How can one protein grip another where oily side chains, charges and loop backbone lie side by side? Burying oily surface pays, but a polar group stripped of water needs a new partner. Here a nanobody faces that problem on a thioesterase domain-containing protein from Actinomycetes.

Target: MIVRARTPVLVLIPPACCGAGYFRRVRRALGGRAEIHGLELPGHGRRYEEDMLTSAAAALRDVEERLPTSVDVVYGESLGAYIALALLSRRSDPDTVLVAASNSAPSVRDDLDLDGIDSVEGAITRLLELGGDLPPELVNDRSVAEGFYHLIHSDLLLSQGFITMTREAVVDGDLLVLGGEQDVGLGALEAWKGHTRSRCEVFRIPGPHLLSGNNPHGVAEAIAAVLGEDVRNP

Starting nanobody: QVQLVESGGALVQPGGSLRLSCAASGFTMTNVIMRWYRQAPGKEREWVAGMLFSFGSTSYEDSVKGRFTISRDDARNTVYLQMNSLKPEDTAVYYCNVYLSEEYWGQGTQVTVSS

The predicted pose of the binder on its target:
């Protein structure tokens, strides 16, 4: 009997404040190697008219409803890494690979400091502290900052909610941890080992916190390496 | 040389629709925020909508949310503002704007919604 490889299914989950369009250059670099699904939360990207969610439990349910039935790789960046971890920890999928990018393991991650996020300035300050290379207008122009405040505030709450939710989360499949060489806040990436029952590998590539935006080819190559590993079909 | 040229302003009836264009030249729209502002007669210029290009994110002033949509055409280096369900209070000169090393504005396009 001849067994033919099928097109792998890849899910991409963006950072805080980003829509699926954040991954445009990564998708282009991957080409036709995978069936790619970019996930968006309410209030993000094309879902901008929907009310934002501030509850991690509600956001997780929304993502679960939109997940393809068969998934080979889930890539999550920053907040998306924790969403991906939460998603896969609730499934018994030993053949699904998690690629967790641009975040420390939630088991050793400090809680966010959310004091002051009820003001525009406070919310911007906390977003910058997550490693943001923010457009100067967002930082320096009050009118622009006010326009994006609700997005930032909601996603800071979600970020903390997912940190709390995933502190003890464990997946069944292999875990690839991806960190930027210029992302100076990423300590103790080896702690991600505790979040899988299977293999865990840690890699660094050139780039800052917003890795897919700044090194899309490096991210695409890391994903492609995982996609190239055939998983034996049952 | 950075230039922004708005077009598409017109006289329309309440409830009508218009699509404004902002053609950009002298830079590539990559890691920028492109914005629409408007100024009604006798009023201060106010924010309408913005797009964070690198994030794939948009935001809108409350009175236009659900009626206006900002979008982009990278091949034409152009940003659009689709305006639906227009009201007399939407009457204004509409400006597009970008910040690079300094702030740049277009000349504006007049939108008039007659009651």
């Amino acid at each position: 009997m001849i067994v033919r490889a099928r097109t792998p299914v890849l899910v991409l989950i963006p950072p805080a404040c980003c829509g699926a369009g954040y991954f445009r250059r990564v998708r282009r670099a991957l080409g036709g190697r995978a069936e790619i699904h970019g996930l968006e939360l309410p209030g993000h990207g094309r879902r901008y008219e929907e009310d934002m969610l501030t509850s991690a439990a509600a956001a997780l349910r929304d993502v679960e409803e939109r997940l393809p039935t068969s998934v080979d790789v889930v890539y999550g960046e920053s907040l998306g890494a924790y969403i991906a971890l939460a998603l896969l920890s609730r499934r018994s999928d030993p053949d699904t690979v998690l690629v967790a990018a641009s975040n420390s393991a939630p088991s050793v991650r400090d809680d966010l400091d959310l004091d002051g996020i009820d003001s525009v300035e406070g919310a911007i300050t906390r977003l910058l502290e997550l490693g943001g290379d923010l457009p100067p207008e967002l930082v320096n122009d009050r009118s622009v900052a006010e326009g994006f405040y609700h997005l930032i505030h909601s996603d800071l709450l979600l970020s903390q909610g997912f940190i709390t939710m995933t502190r003890e989360a464990v997946v069944d499949g292999d875990l690839l941890v991806l960190g930027g060489e210029q992302d100076v806040g990423l300590g103790a990436l080896e702690a991600w080992k505790g979040h899988t029952r299977s293999r865990c590998e840690v890699f660094r590539i050139p780039g800052p916190h917003l890795l897919s935006g700044n090194n899309p080819h490096g991210v695409a190559e890391a994903i492609a390496a995982v996609l190239g590993e055939d998983v034996r079909n049952p | 040389q950075v230039q922004l040229v708005e077009s598409g302003g017109a006289l329309v009836q309440p409830g009508g629709s218009l699509r404004l264009s902002c053609a950009a030249s002298g830079f590539t729209m990559t890691n920028v925020i492109m914005r629409w502002y408007r100024q009604a007669p006798g009023k201060e210029r106010e924010w309408v909508a913005g797009m964070l290009f690198s994030f794939g994110s948009t935001s809108y002033e409350d009175s236009v949310k659900g009626r206006f949509t900002i979008s982009r055409d990278d091949a034409r280096n152009t940003v659009y503002l689709q305006m639906n369900s227009l009201k007399p209070e939407d009457t204004a000169v509409y400006y597009c704007n970008v910040y690079l090393s300094e702030e740049y504005w277009g000349q504006g396009t007049q939108v008039t919604v007659s009651s």

All structures and binding changes here come from computation, not from observation. Residues are numbered sequentially along each chain, without an antibody numbering scheme. Every change is made in the nanobody, and each mutant is compared with the parent, the best design so far. The starting design has no reliable pose, so its contacts are unknown.

## Position 57

What does S57→A, which removes a hydroxyl from the CDR2 loop, do to the starting design?

Prediction: The modelled interaction gets weaker. The mutant's pose is also uncertain, so contacts offer no explanation.

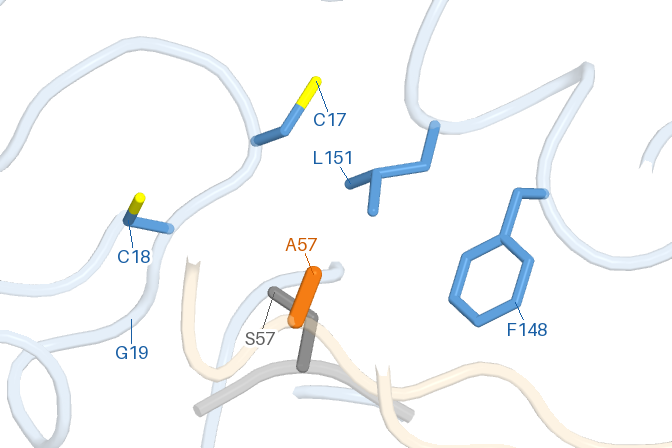
S57→A near target C17 and F148, with the old side chain gray, the new one orange and target residues blue. Each close-up shows one of several predicted models, with close polar atoms joined by dashes; the text counts only contacts that most of the models share.

## Position 56

What if G56→R replaces a flexible CDR2 glycine with a long, positive side chain?

Prediction: Again the modelled interaction weakens. No dependable pose emerges to show why.

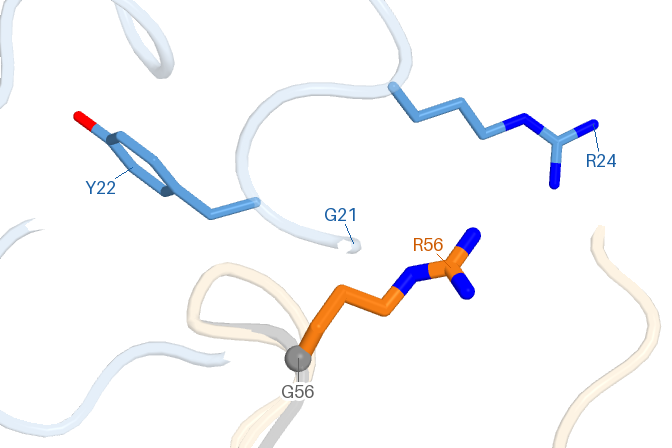
G56→R with target G21, Y22 and R24.

## Position 52

Does it matter if L52→V shortens an oily CDR2 side chain?

Prediction: Modelled strength stays about level, and the parent is kept. The valine rests against target F148, suggesting a place for nonpolar contact.

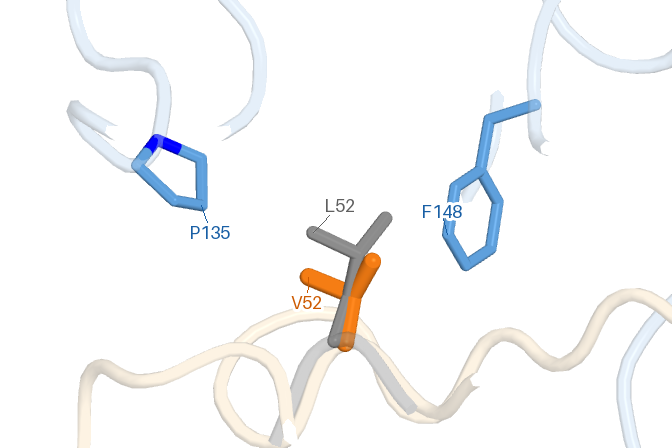
L52→V with target P135 and F148.

## Position 52 again

How about a charge at the same spot, L52→R?

Prediction: This gives a weaker modelled interaction and no trustworthy pose. Arginine may suit the neighborhood of target F148 poorly.

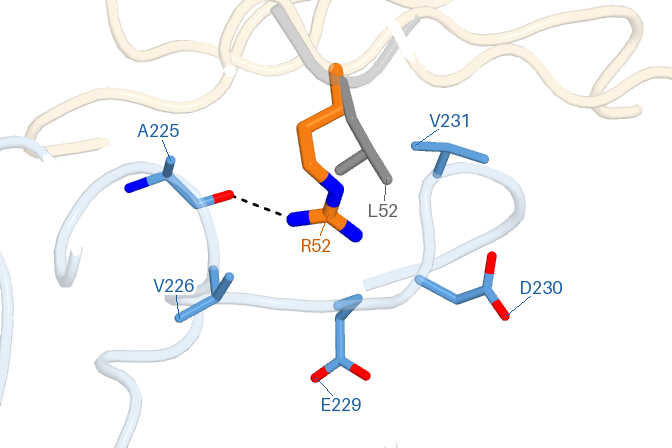
L52→R, with the old binder laid onto the new pose and target A225, V226 and E229 to V231 drawn.

## Position 54

What happens when S54→Y swaps a small CDR2 serine for an aromatic ring?

Prediction: The modelled interaction loses strength. Placement remains uncertain, and so does the cause.

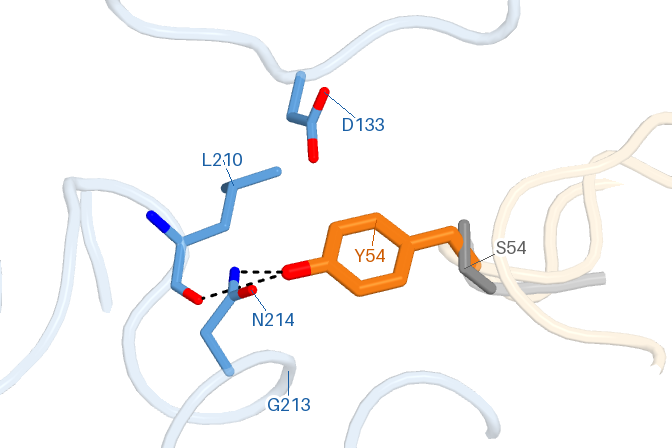
S54→Y with target D133, L210, G213 and N214.

## Position 54 again

And S54→L, which offers a branched hydrocarbon?

Prediction: The modelled interaction gets stronger, and this mutant becomes the parent. A defined pose appears, with L54 against target Y22, L210 and G213. Leucine probably fills a nonpolar patch that serine is too small, and tyrosine perhaps too bulky, to fit.

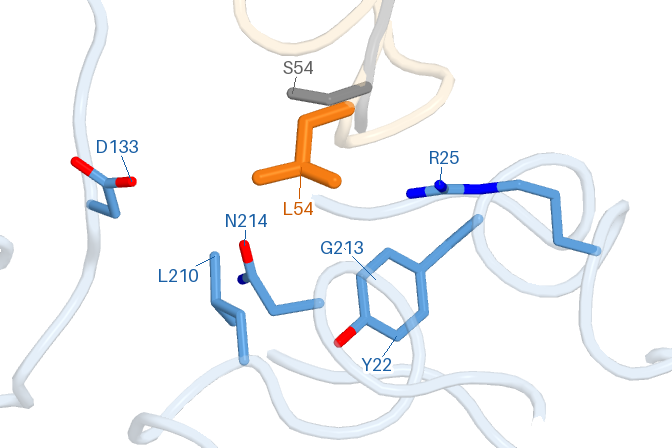
S54→L with target Y22, L210 and G213 among the surrounding residues.

## Position 59

In the new parent, S59 of CDR2 hydrogen-bonds to the backbone of target G147 and touches F148. What follows from S59→D?

Prediction: A weaker modelled interaction results, and the pose becomes unreliable. A carboxylate probably sits badly so close to this helix and its aromatic ring.

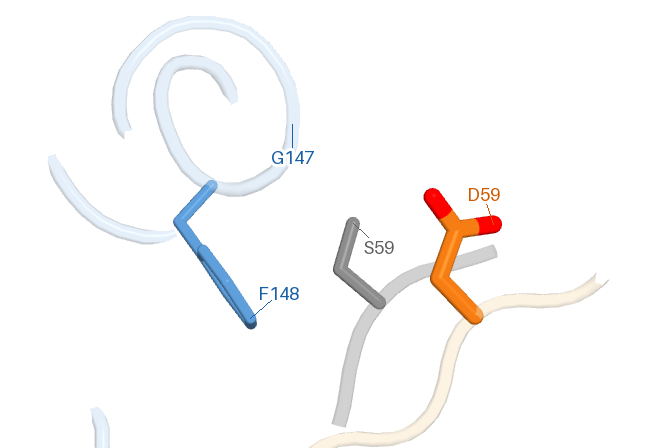
S59→D with target G147 and F148.

## Position 55

Nanobody F55 lies against target C17, C18, L134 and L210, and shares a backbone hydrogen bond with G19. What does F55→P do?

Prediction: The modelled interaction gets far weaker, with no settled pose. Proline removes the ring and the backbone NH while constraining the loop, and any of these could be responsible.

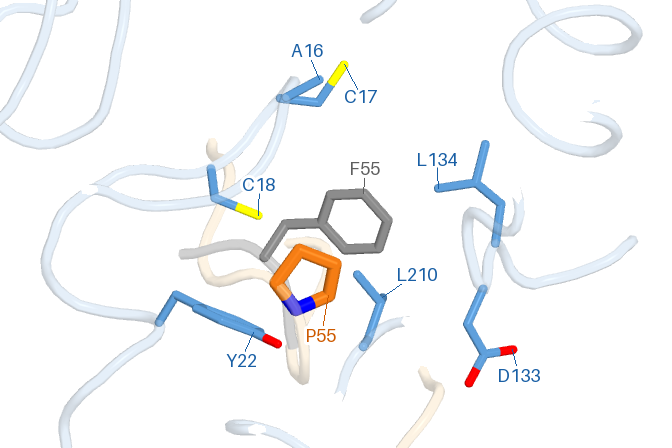
F55→P with target C17, C18, L134 and L210 among the surrounding residues.

## Position 99

In CDR3, Y99 touches target P136 and E137, and its backbone hydrogen-bonds to E137. How does Y99→K compare?

Prediction: Little changes in modelled strength, so the parent stays. Lysine still touches E137 but forms no salt bridge. Nanobody R35 loses its salt bridge to target D141, while nanobody E103 no longer sits near that like charge, so the effects may cancel.

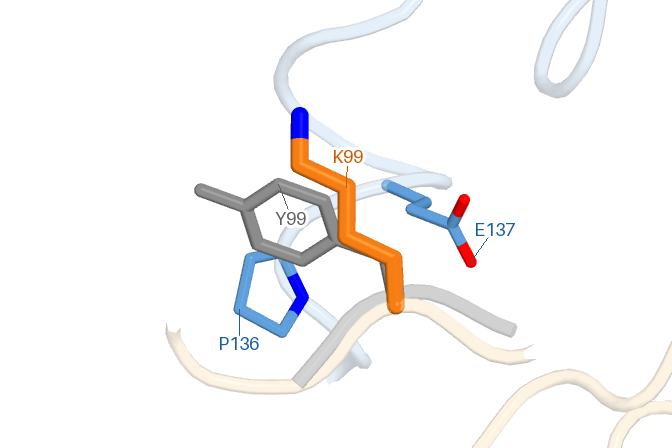
Y99→K with target P136 and E137.

## Position 59 again

What if S59→G removes the side chain that meets target G147 and F148?

Prediction: The modelled interaction becomes much stronger, and the change joins L54 in the parent. Glycine only grazes those residues, but nanobody R35 now touches target E137, Y37 hydrogen-bonds to D141, and W47 meets S143. Nanobody N31, I33 and R35 lose contact with target P135, L138 and V144, respectively. Making room probably lets the framework settle better against the helix, which neither serine nor aspartate allows.

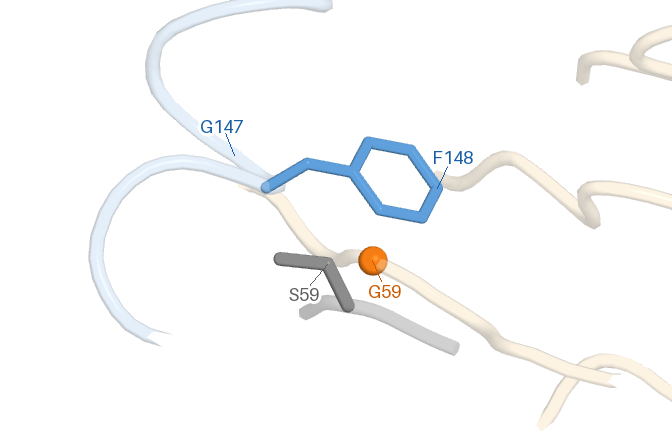
S59→G with target G147 and F148.

## Position 57 again

In this parent, nanobody S57 hydrogen-bonds to the backbone of target C17. What does S57→A do now?

Prediction: The change weakens the modelled interaction. Alanine makes only glancing contact with target C17, F148 and L151, which apparently cannot replace the hydroxyl's bond.

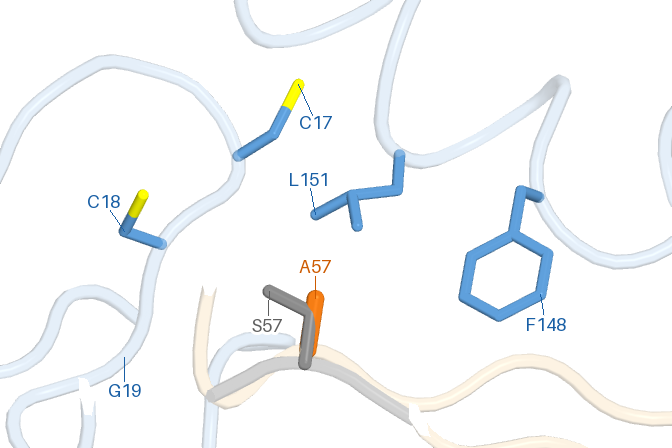
S57→A with target C17, F148 and L151 among the surrounding residues.

## Position 31

N31 in CDR1 hydrogen-bonds to both the backbone and side chain of target D133. What comes of N31→V?

Prediction: Modelled strength falls sharply. Valine finds no lasting contact, and nanobody I33, L52 and F55 lose their respective contacts with target F148, L138 and C17. The amide's bonds likely hold the neighboring loops in register.

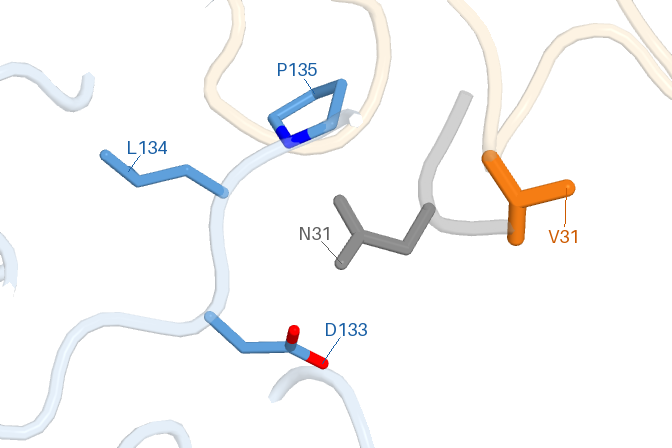
N31→V with target D133, L134 and P135.

## Position 52 once more

Nanobody L52 now nestles among target P135, L138 and F148. What about L52→T?

Prediction: The modelled interaction is much weaker, and the pose is no longer dependable. Threonine resembles valine in shape, so its hydroxyl is the likelier problem, although valine was tested in a different parent.

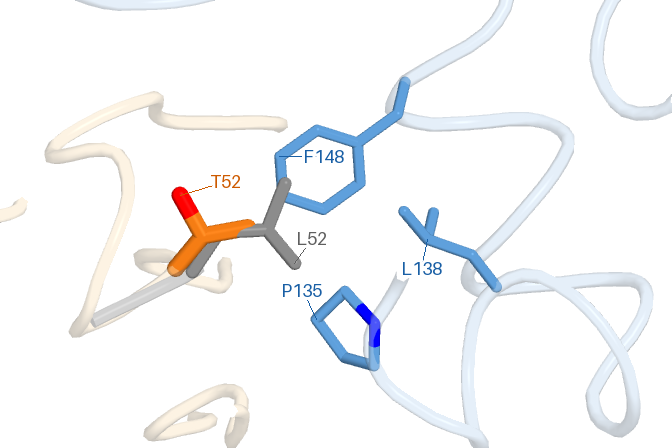
L52→T with target P135, L138 and F148.

## Position 56 again

Nanobody G56 only brushes target G19, Y22 and G45. What happens with G56→D?

Prediction: The modelled interaction strengthens, and D56 is carried forward. Aspartate lies against target G19 and G21 and hydrogen-bonds to the G21 backbone. Nanobody N31 regains target P135, while L52 loses L138. A short acceptor probably suits the exposed backbone at the start of this helix, as arginine would not, and seems to outweigh repulsion from target E40.

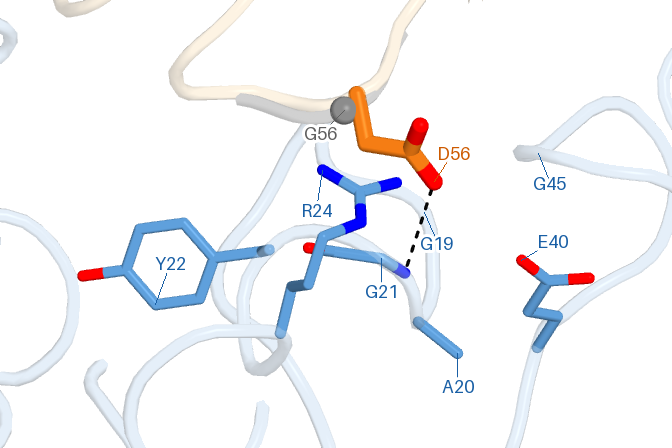
G56→D with target G19, G21 and E40 among the surrounding residues.

## Back to position 54

Nanobody L54 now contacts target Y22 and G213. What is the effect of L54→P?

Prediction: The modelled interaction weakens greatly, although proline touches the same residues. Nanobody R72 gains a hydrogen bond to the target G21 backbone, but N31 loses target P135 and D56 loses G19. Proline's rigid backbone probably distorts CDR2.

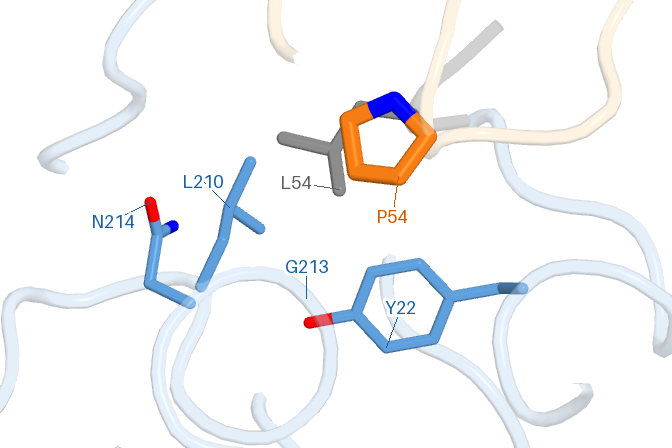
L54→P with target Y22, L210, G213 and N214.

## Position 54 once more

With G59 and D56 present, what if L54→S restores serine beside target Y22 and G213?

Prediction: The modelled interaction gets weaker. Serine scarcely reaches Y22, which suggests that leucine's nonpolar bulk still contributes.

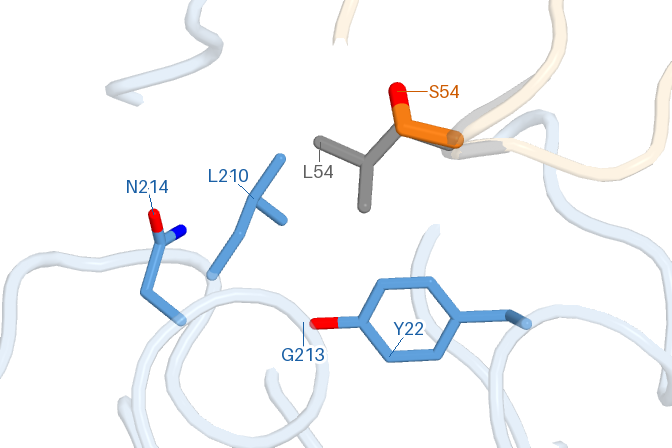
L54→S with target Y22, L210, G213 and N214.

## What does this target want?

The best design combines S54→L, G56→D and S59→G. Its modelled interaction is far stronger than the starting design's, and its interface is predicted with confidence.

Final nanobody: QVQLVESGGALVQPGGSLRLSCAASGFTMTNVIMRWYRQAPGKEREWVAGMLFLFDSTGYEDSVKGRFTISRDDARNTVYLQMNSLKPEDTAVYYCNVYLSEEYWGQGTQVTVSS

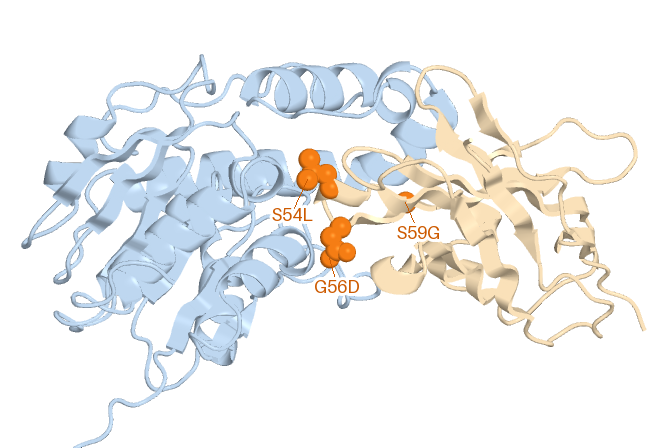
The final complex, with the target pale blue, the nanobody pale orange and side chains that differ from the start as orange spheres.

The predictions favor a nonpolar CDR2 core: leucine at 52 against target P135 and F148, leucine at 54 against Y22 and G213, and phenylalanine at 55 among C17, C18, L134 and L210. Around it they favor short hydrogen-bonding side chains, with nanobody N31 meeting target D133, and D56 and S57 meeting the backbones of G21 and C17. Glycine at 59 appears to leave room for the target helix.

Other contacts are modelled but not tested by substitution. Nanobody R35 forms salt bridges with target E137 and D141, Y37 bonds to D141, D74 pairs with R24, and I33 and W47 add nonpolar contact. Position 99 tolerates lysine as well as tyrosine in the parent tested.

The predictions disfavor proline at 54 or 55, serine or tyrosine at 54, polar or charged residues at 52, arginine at 56, aspartate at 59, and losing the hydrogen-bonding groups at 31 and 57.